Side-chain substitutions in a nanobody against a Desulfovibrionaceae tetratricopeptide repeat protein

The starting design was a 117-residue nanobody (VHH), and modelling could not settle how it sat on its target, a tetratricopeptide repeat-containing protein from Desulfovibrionaceae (possibly just one domain of it). Every structure and outcome here comes from computation, not measurement.

Target sequence: MPELKAIADYNRRAMRAAGEGRLEQALLNLSMALRLAREIRRVQLESYSKGNMGLVYLMAGKRREAAVCFRLALQRAKTECGSDHPLCYALKNNIRKMSVRQRSAA

Starting nanobody: QVQLVESGGGLVQSGDSLRLSCTASGRDLSFLYMGWYRQAPGKRRELVADINDLGNTRYADSVKGRFTISRDNTKDTVYLQMNSLKPEDTAVYYCNAIIFHDFKRYWGKGTQVTVSS

A model of the two together, with the target as the first chain:
Amino acid sequence: MPELKAIADYNRRAMRAAGEGRLEQALLNLSMALRLAREIRRVQLESYSKGNMGLVYLMAGKRREAAVCFRLALQRAKTECGSDHPLCYALKNNIRKMSVRQRSAA
Amino acid sequence: QVQLVESGGGLVQSGDSLRLSCTASGRDLSFLYMGWYRQAPGKRRELVADINDLGNTRYADSVKGRFTISRDNTKDTVYLQMNSLKPEDTAVYYCNAIIFHDFKRYWGKGTQVTVSS
């Protein structure tokens, strides 16, 4: 299914770009992945891509946007994959890391 | 269809190192997560380490600082470098992967790691 391959490719390209510091390009690719995942009704890929978008926002210093992405992705991932899925664990960990940073600001 | 084949298990002494490999076969598939779980006799299967397609890693507390998970740049192989092995690490180690196309969890057949005192 070419849409599945495209979604995987967009995510991979996005996270490569993010690792190289090109965060705007990363967000563009993830927006395309999200649009395709929604169009083909693949909620798990939507959640995965949204979680990646959260990571990119966090790298960009946009903590509010990152938190929204992680929480939305986690809500859907719990329903679609079960709470024990690695995606759920990763999203919970990312949310916890953000909470620790807020707590330790003092 | 995804097939996972583990290798690198064996019998070693306490303090030794061992490197596990898991090779996945799947044409044009991207792996969301690859990782390692283990199950000791009479115990539940537990996470050891995993790594997502971004390179972000997760480790069980019992192995942090001793084990390192990595992925091959070819993206078909995941490794677990196990240093400072303890008898408590004795278990069957299972490779695990999740792919984009079906979001399903796939398991290898397992490889035995035995650490003697």
């Amino acid at each position: 299914m070419p849409e599945l391959k495209a979604i995987a490719d967009y995510n991979r390209r996005a996270m490569r770009a993010a690792g190289e510091g090109r965060l705007e390009q990363a967000l563009l690719n993830l927006s395309m992945a999200l649009r395709l995942a929604r169009e083909i009704r693949r909620v798990q890929l939507e959640s995965y891509s949204k979680g990646n978008m959260g990571l990119v926002y966090l790298m960009a210093g946009k903590r509010r946007e990152a938190a929204v992405c992680f929480r939305l992705a986690l809500q859907r991932a719990k329903t679609e994959c079960g709470s024990d899925h690695p995606l759920c664990y990763a999203l919970k960990n990312n949310i916890r890391k953000m909470s620790v940073r807020q707590r330790s600001a003092a | 269809q995804v097939q996972l084949v583990e290798s690198g298990g064996g019998l070693v002494q306490s303090g030794d190192s061992l490197r596990l490999s898991c090779t996945a076969s799947g044409r044009d598939l991207s792996f969301l997560y690859m990782g390692w779980y283990r199950q000791a006799p009479g115990k539940r299967r537990e996470l050891v380490a995993d790594i997502n397609d971004l390179g972000n890693t997760r480790y069980a507390d019992s192995v942090k600082g001793r084990f390192t998970i990595s992925r091959d740049n070819t993206k078909d192989t995941v490794y677990l470098q196990m240093n400072s092995l303890k008898p408590e690490d004795t278990a069957v180690y299972y490779c695990n992967a999740i792919i984009f196309h079906d979001f399903k969890r796939y398991w290898g057949k397992g490889t035995q790691v035995t650490v003697s005192s």

Residues are numbered sequentially along each chain, not by an antibody scheme. Each step was made on, and compared with, the current lead, meaning the best design up to that point.

1. Phenylalanine went in place of the binder's His101, in CDR3. Modelled with the target, this variant seemed no different as a binder. The substitution traded a polar ring for a hydrophobic one, but neither version had a dependable placement, so the starting design remained the lead.

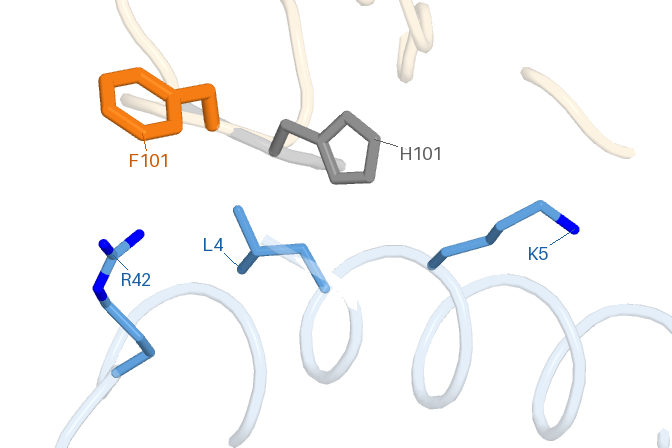
Phenylalanine (orange) in place of His101 (gray), with target residues Leu4, Lys5 and Arg42 (blue). These views use one predicted model apiece and draw its polar contacts as dashes; the text goes by what most predictions agree on, which may be fewer bonds.

2. Tyrosine went in place of the same His101. The computed verdict was neutral for binding, and the substitution was not kept. Tyrosine offers both a ring and a hydroxyl that can hydrogen bond, yet the docking stayed uncertain, as it had with phenylalanine.

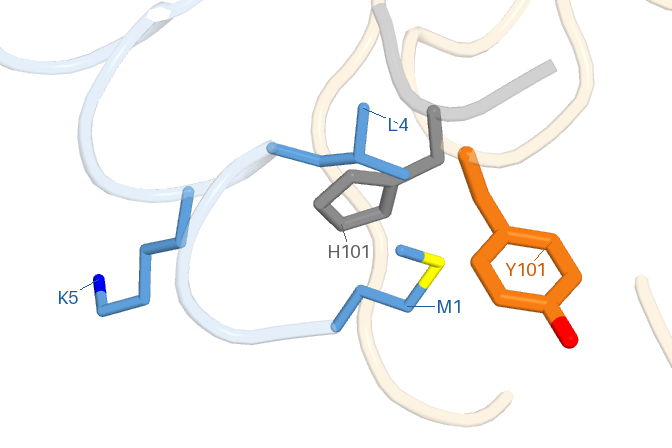
Tyrosine in place of His101, with target Met1, Leu4 and Lys5.

3. Glycine went in place of Asp102, in CDR3. The variant was predicted to engage the target less strongly than the current lead, and was dropped. Glycine removes a negative charge and loosens the backbone. Either might have mattered, but there were no reliable contacts to decide between them.

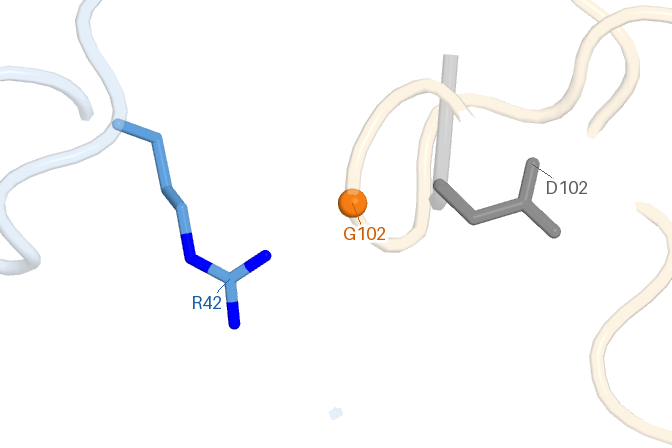
Glycine in place of Asp102, with target Arg42.

4. Leucine went in place of Phe103, also in CDR3. Put simply, the binder was expected to stick less tightly, so phenylalanine stayed. Leucine is hydrophobic too, but lacks the broad, flat ring. With both complexes unresolved, a need for that ring was only a guess.

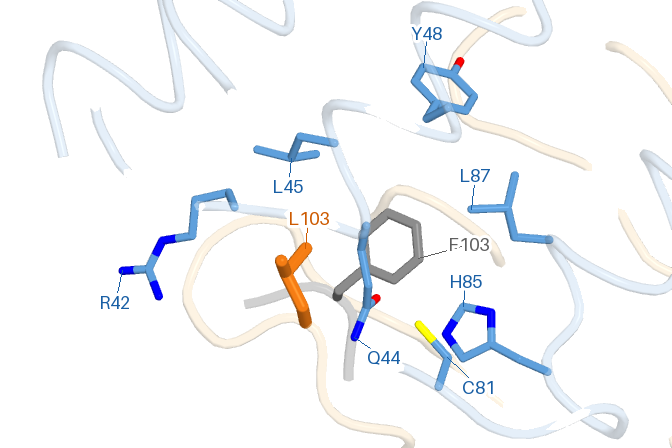
Leucine in place of Phe103, with target Gln44, Leu45, Tyr48, His85 and Leu87.

5. Asparagine went in place of Asp53, in CDR2. In terms of predicted binding, this was inferior to the current lead and was discarded. The two side chains are nearly the same size, which suggested that the negative charge was useful, though neither model could be trusted to show a partner for it.

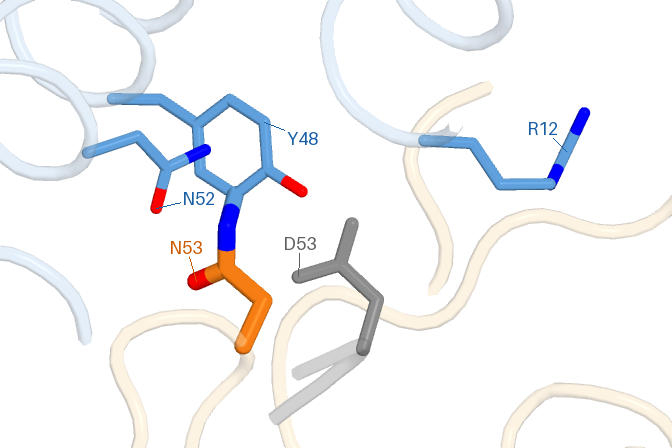
Asparagine in place of Asp53, with target Arg12, Tyr48 and Asn52.

6. Tyrosine went in place of Phe103. In the modelled complex this seemed a weaker binder, and it was set aside. The placement was again unclear. Taken with the leucine result, this hinted that the position preferred an aromatic ring without a polar tip.

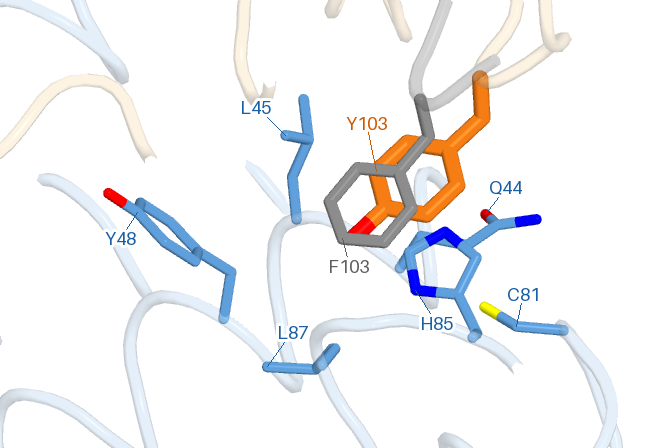
Tyrosine in place of Phe103, with target Leu45, Tyr48, Cys81, His85 and Leu87.

7. Phenylalanine went in place of Tyr33, in CDR1. The prediction came out neutral for binding, and tyrosine was retained. The hydroxyl appeared dispensable in this background, although that is thin evidence when neither design docks in a definite way.

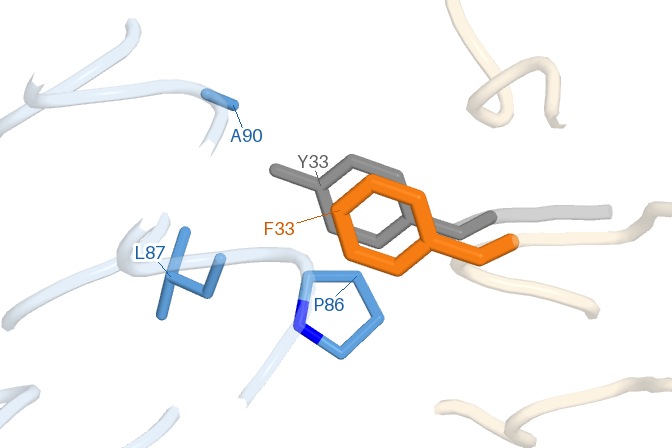
Phenylalanine in place of Tyr33, with target Pro86, Leu87 and Ala90.

8. Lysine went in place of Asp50, in CDR2. The variant was computed to engage the target about as strongly as the current lead, which stayed unchanged. The lysine made no consistent contact with the target, which may be why even a charge reversal had so little effect.

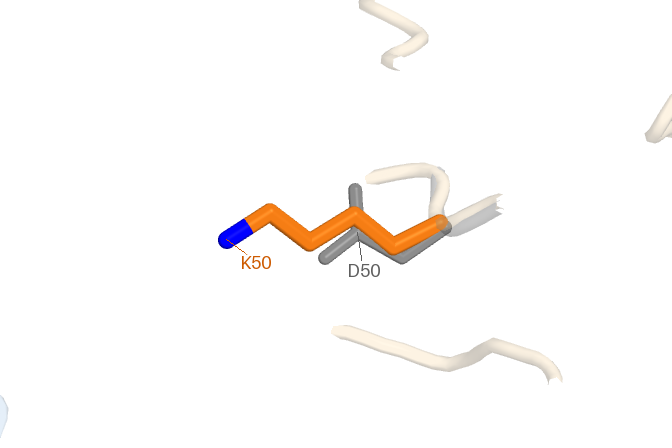
Lysine in place of Asp50, with the old binder laid onto the new pose and no target residue near enough to draw.

9. Valine went in place of Phe31, in CDR1. The binder was expected to stick much as before, and the substitution was not adopted. The valine found no lasting partner on the target, so the bulk lost here had probably contributed little.

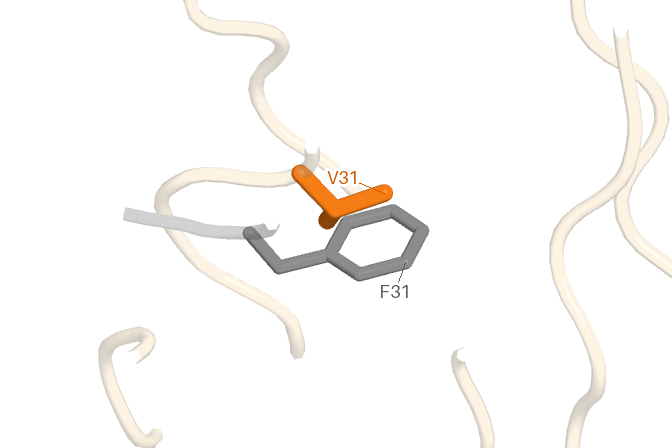
Valine in place of Phe31, with no target residue within drawing range.

10. Four substitutions came together: aspartate in place of Ser30 (CDR1), glutamate in place of Asp53 and glutamine in place of Leu54 (both CDR2), and tyrosine in place of Phe100 (CDR3). For predicted binding, the result was superior to the current lead and replaced it. There was now a well-defined interface. The binder's Asp30 and Glu53 both formed salt bridges with target Arg12, and Glu53 also hydrogen bonded to target Tyr48. The binder's Tyr100 lay against Ala8, Leu45 and Tyr48 on the target's helices, while its Gln54 only grazed target Met15, Tyr48 and Asn52. Acidic groups suit an arginine, and glutamate reaches farther than aspartate while keeping the charge that asparagine lacked. Still, no variant isolated any of the four, so the credit belonged to the set.

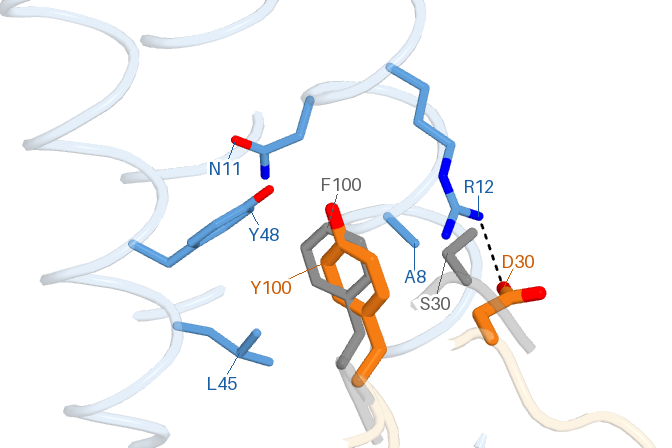
Tyrosine in place of Phe100 and aspartate in place of Ser30, with target Ala8, Asn11, Arg12, Leu45 and Tyr48.

11. Histidine went in place of the new Tyr100. Modelled with the target, it seemed a weaker binder and was not carried forward. Tyrosine had covered target Ala8, Leu45 and Tyr48, whereas with histidine the docking became uncertain again. A smaller, more polar ring was presumably a poorer match for that largely hydrophobic patch.

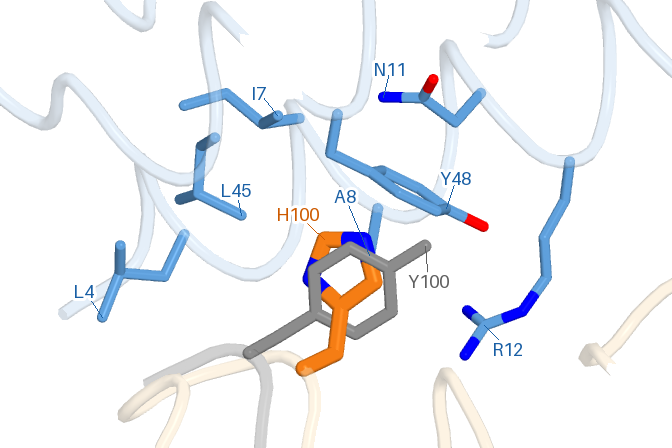
Histidine in place of Tyr100, with target Ala8, Asn11, Leu45 and Tyr48.

12. Arginine went in place of Tyr33. The computed verdict was destabilizing for binding, so the lead stood. The tyrosine had rested on target Pro86, and the arginine variant had no dependable placement. Aromatic faces stack well against proline rings, and a flexible, charged side chain probably could not supply the same fit.

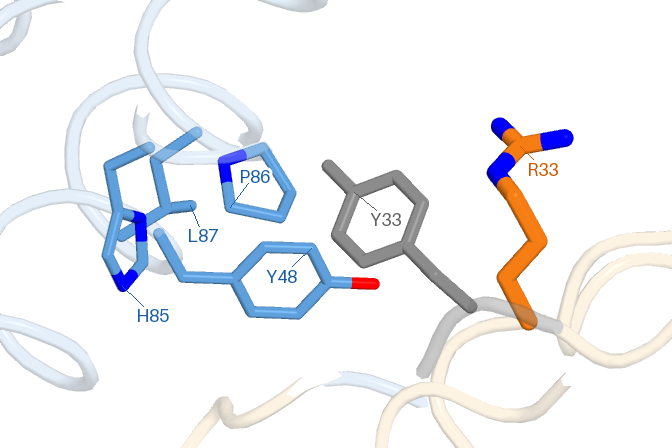
Arginine in place of Tyr33, with target Tyr48, His85, Pro86 and Leu87.

13. Glutamine went in place of Tyr33. The variant was predicted to engage the target far less strongly than the current lead, and was dropped. Again a defined contact with target Pro86 gave way to an unresolved complex. Glutamine is uncharged, so charge alone could not account for both losses. The missing ring was the likelier cause, consistent with phenylalanine having been tolerated in the starting design.

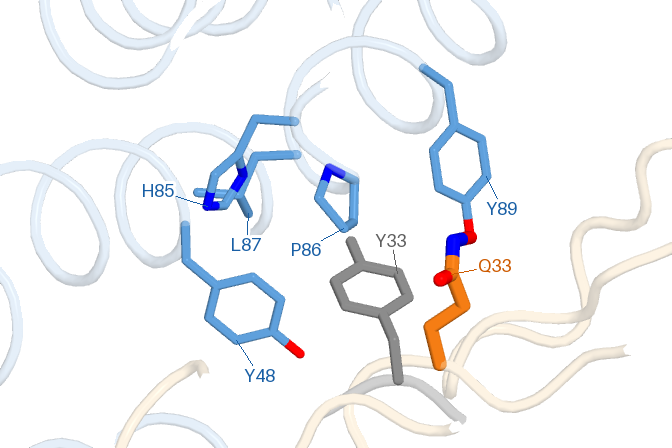
Glutamine in place of Tyr33, with target His85, Pro86, Leu87 and Tyr89.

14. Valine went in place of Leu32, in CDR1. Put simply, the binder was expected to stick more tightly, and this became the current lead. Both side chains leaned on target Tyr48, so the contacts did not explain the gain. The shorter, beta-branched valine may have fitted more comfortably beside that ring or steadied the loop.

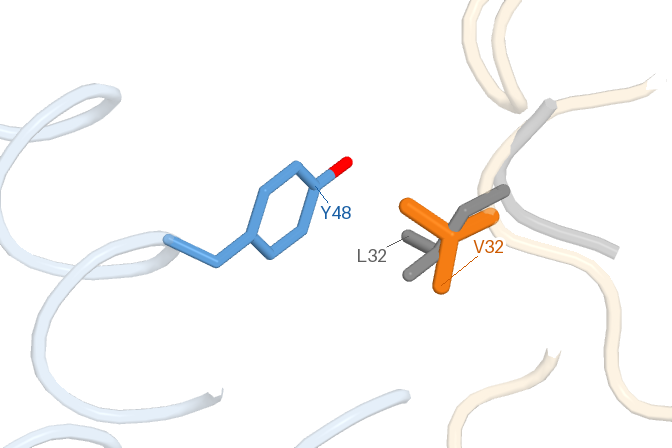
Valine in place of Leu32, with target Tyr48.

15. Valine went in place of Ile98, in CDR3. In terms of predicted binding, this was far superior to the current lead and took over. Valine touched target His85 and Pro86 just as isoleucine had, but contacts shifted elsewhere. The binder's framework Tyr37 met target Tyr89, its Arg58 hydrogen bonded to the backbone of target Pro86, and its Arg105 settled against target His85. Meanwhile, the binder's Glu53 lost its packing with target Tyr48, His101 left target Leu4, and Arg105 gave up a hydrogen bond to the backbone of target Asp84. One plausible reading is that removing a single methyl group let the nanobody seat itself better around Pro86.

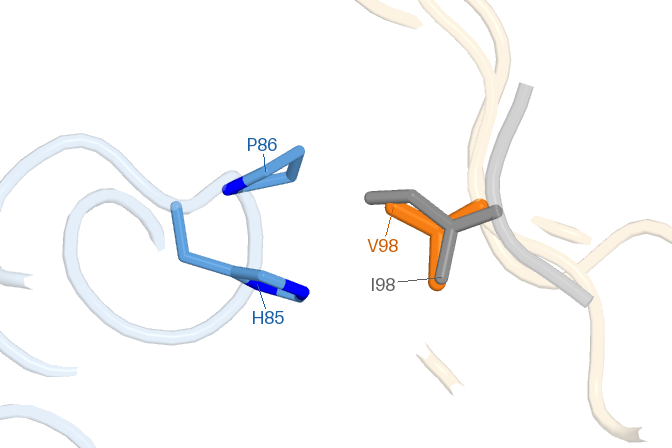
Valine in place of Ile98, with target His85 and Pro86.

16. Isoleucine went in place of Asn96, at the base of CDR3. In the modelled complex this seemed a stronger binder, and it became the current lead. Like asparagine, isoleucine only brushed target Pro86, but the binder's Arg105 regained its hydrogen bond to the backbone of target Asp84. The benefit may therefore have been indirect, with a hydrophobic, beta-branched residue supporting the base of the loop.

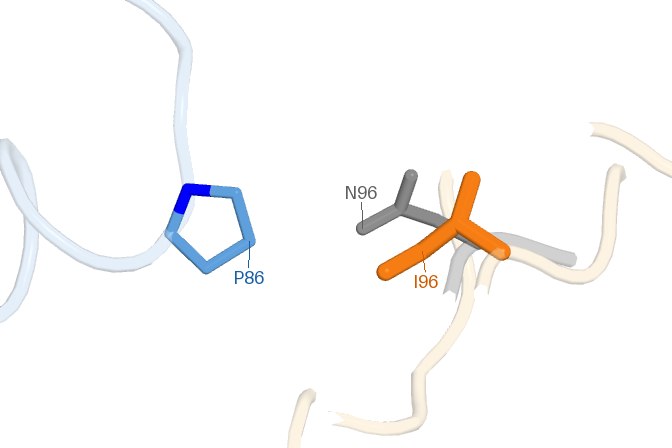
Isoleucine in place of Asn96, with target Pro86.

The design from step 16 was the best overall, carrying the substitutions from steps 10, 14, 15 and 16. It was predicted to bind far better than the start, with a well-defined interface.

Final nanobody: QVQLVESGGGLVQSGDSLRLSCTASGRDLDFVYMGWYRQAPGKRRELVADINEQGNTRYADSVKGRFTISRDNTKDTVYLQMNSLKPEDTAVYYCIAVIYHDFKRYWGKGTQVTVSS

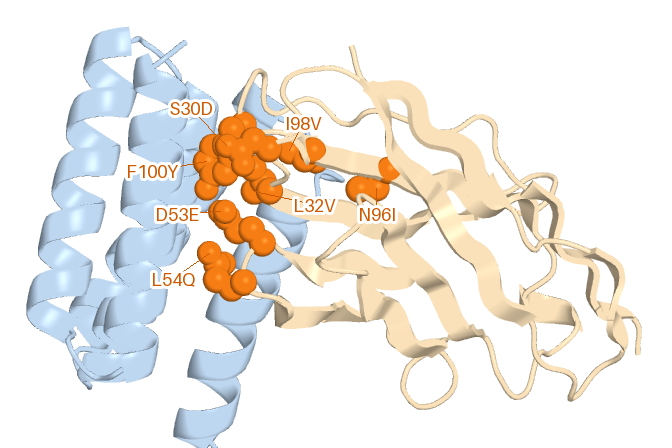
The whole final complex, with the target pale blue, the binder pale orange and the side chains that differ from the start as orange spheres.

For this target, the predictions favor acidic side chains facing its Arg12, supplied here by the binder's Asp30 and Glu53, with Gln54 against target Met15. They favor hydrophobic cover around target Leu45 and Tyr48, from a compact valine at binder position 32, tyrosine at 100 and phenylalanine at 103. In the final model, that phenylalanine also reached target Gln44, Cys81, His85 and Leu87, a broad footprint that may explain its resistance to substitution.

Around target Pro86, the predictions favor an aromatic ring at binder position 33, a small valine at 98 and isoleucine at 96. Polar contacts bordered this patch: the binder's Arg105 formed a salt bridge with target Asp84, and Arg105, Tyr37 and Arg58 hydrogen bonded to the nearby target backbone. The binder's framework Leu47 rested on target Tyr89. Tyr37, Leu47, Arg58 and Arg105 were never varied, so their importance is inferred from the structure alone.

The predictions argue against arginine or glutamine at binder position 33, histidine at 100, and the longer leucine at 32 or isoleucine at 98. On weaker evidence, from designs with uncertain docking, they also disfavor asparagine at 53, glycine at 102, and leucine or tyrosine at 103.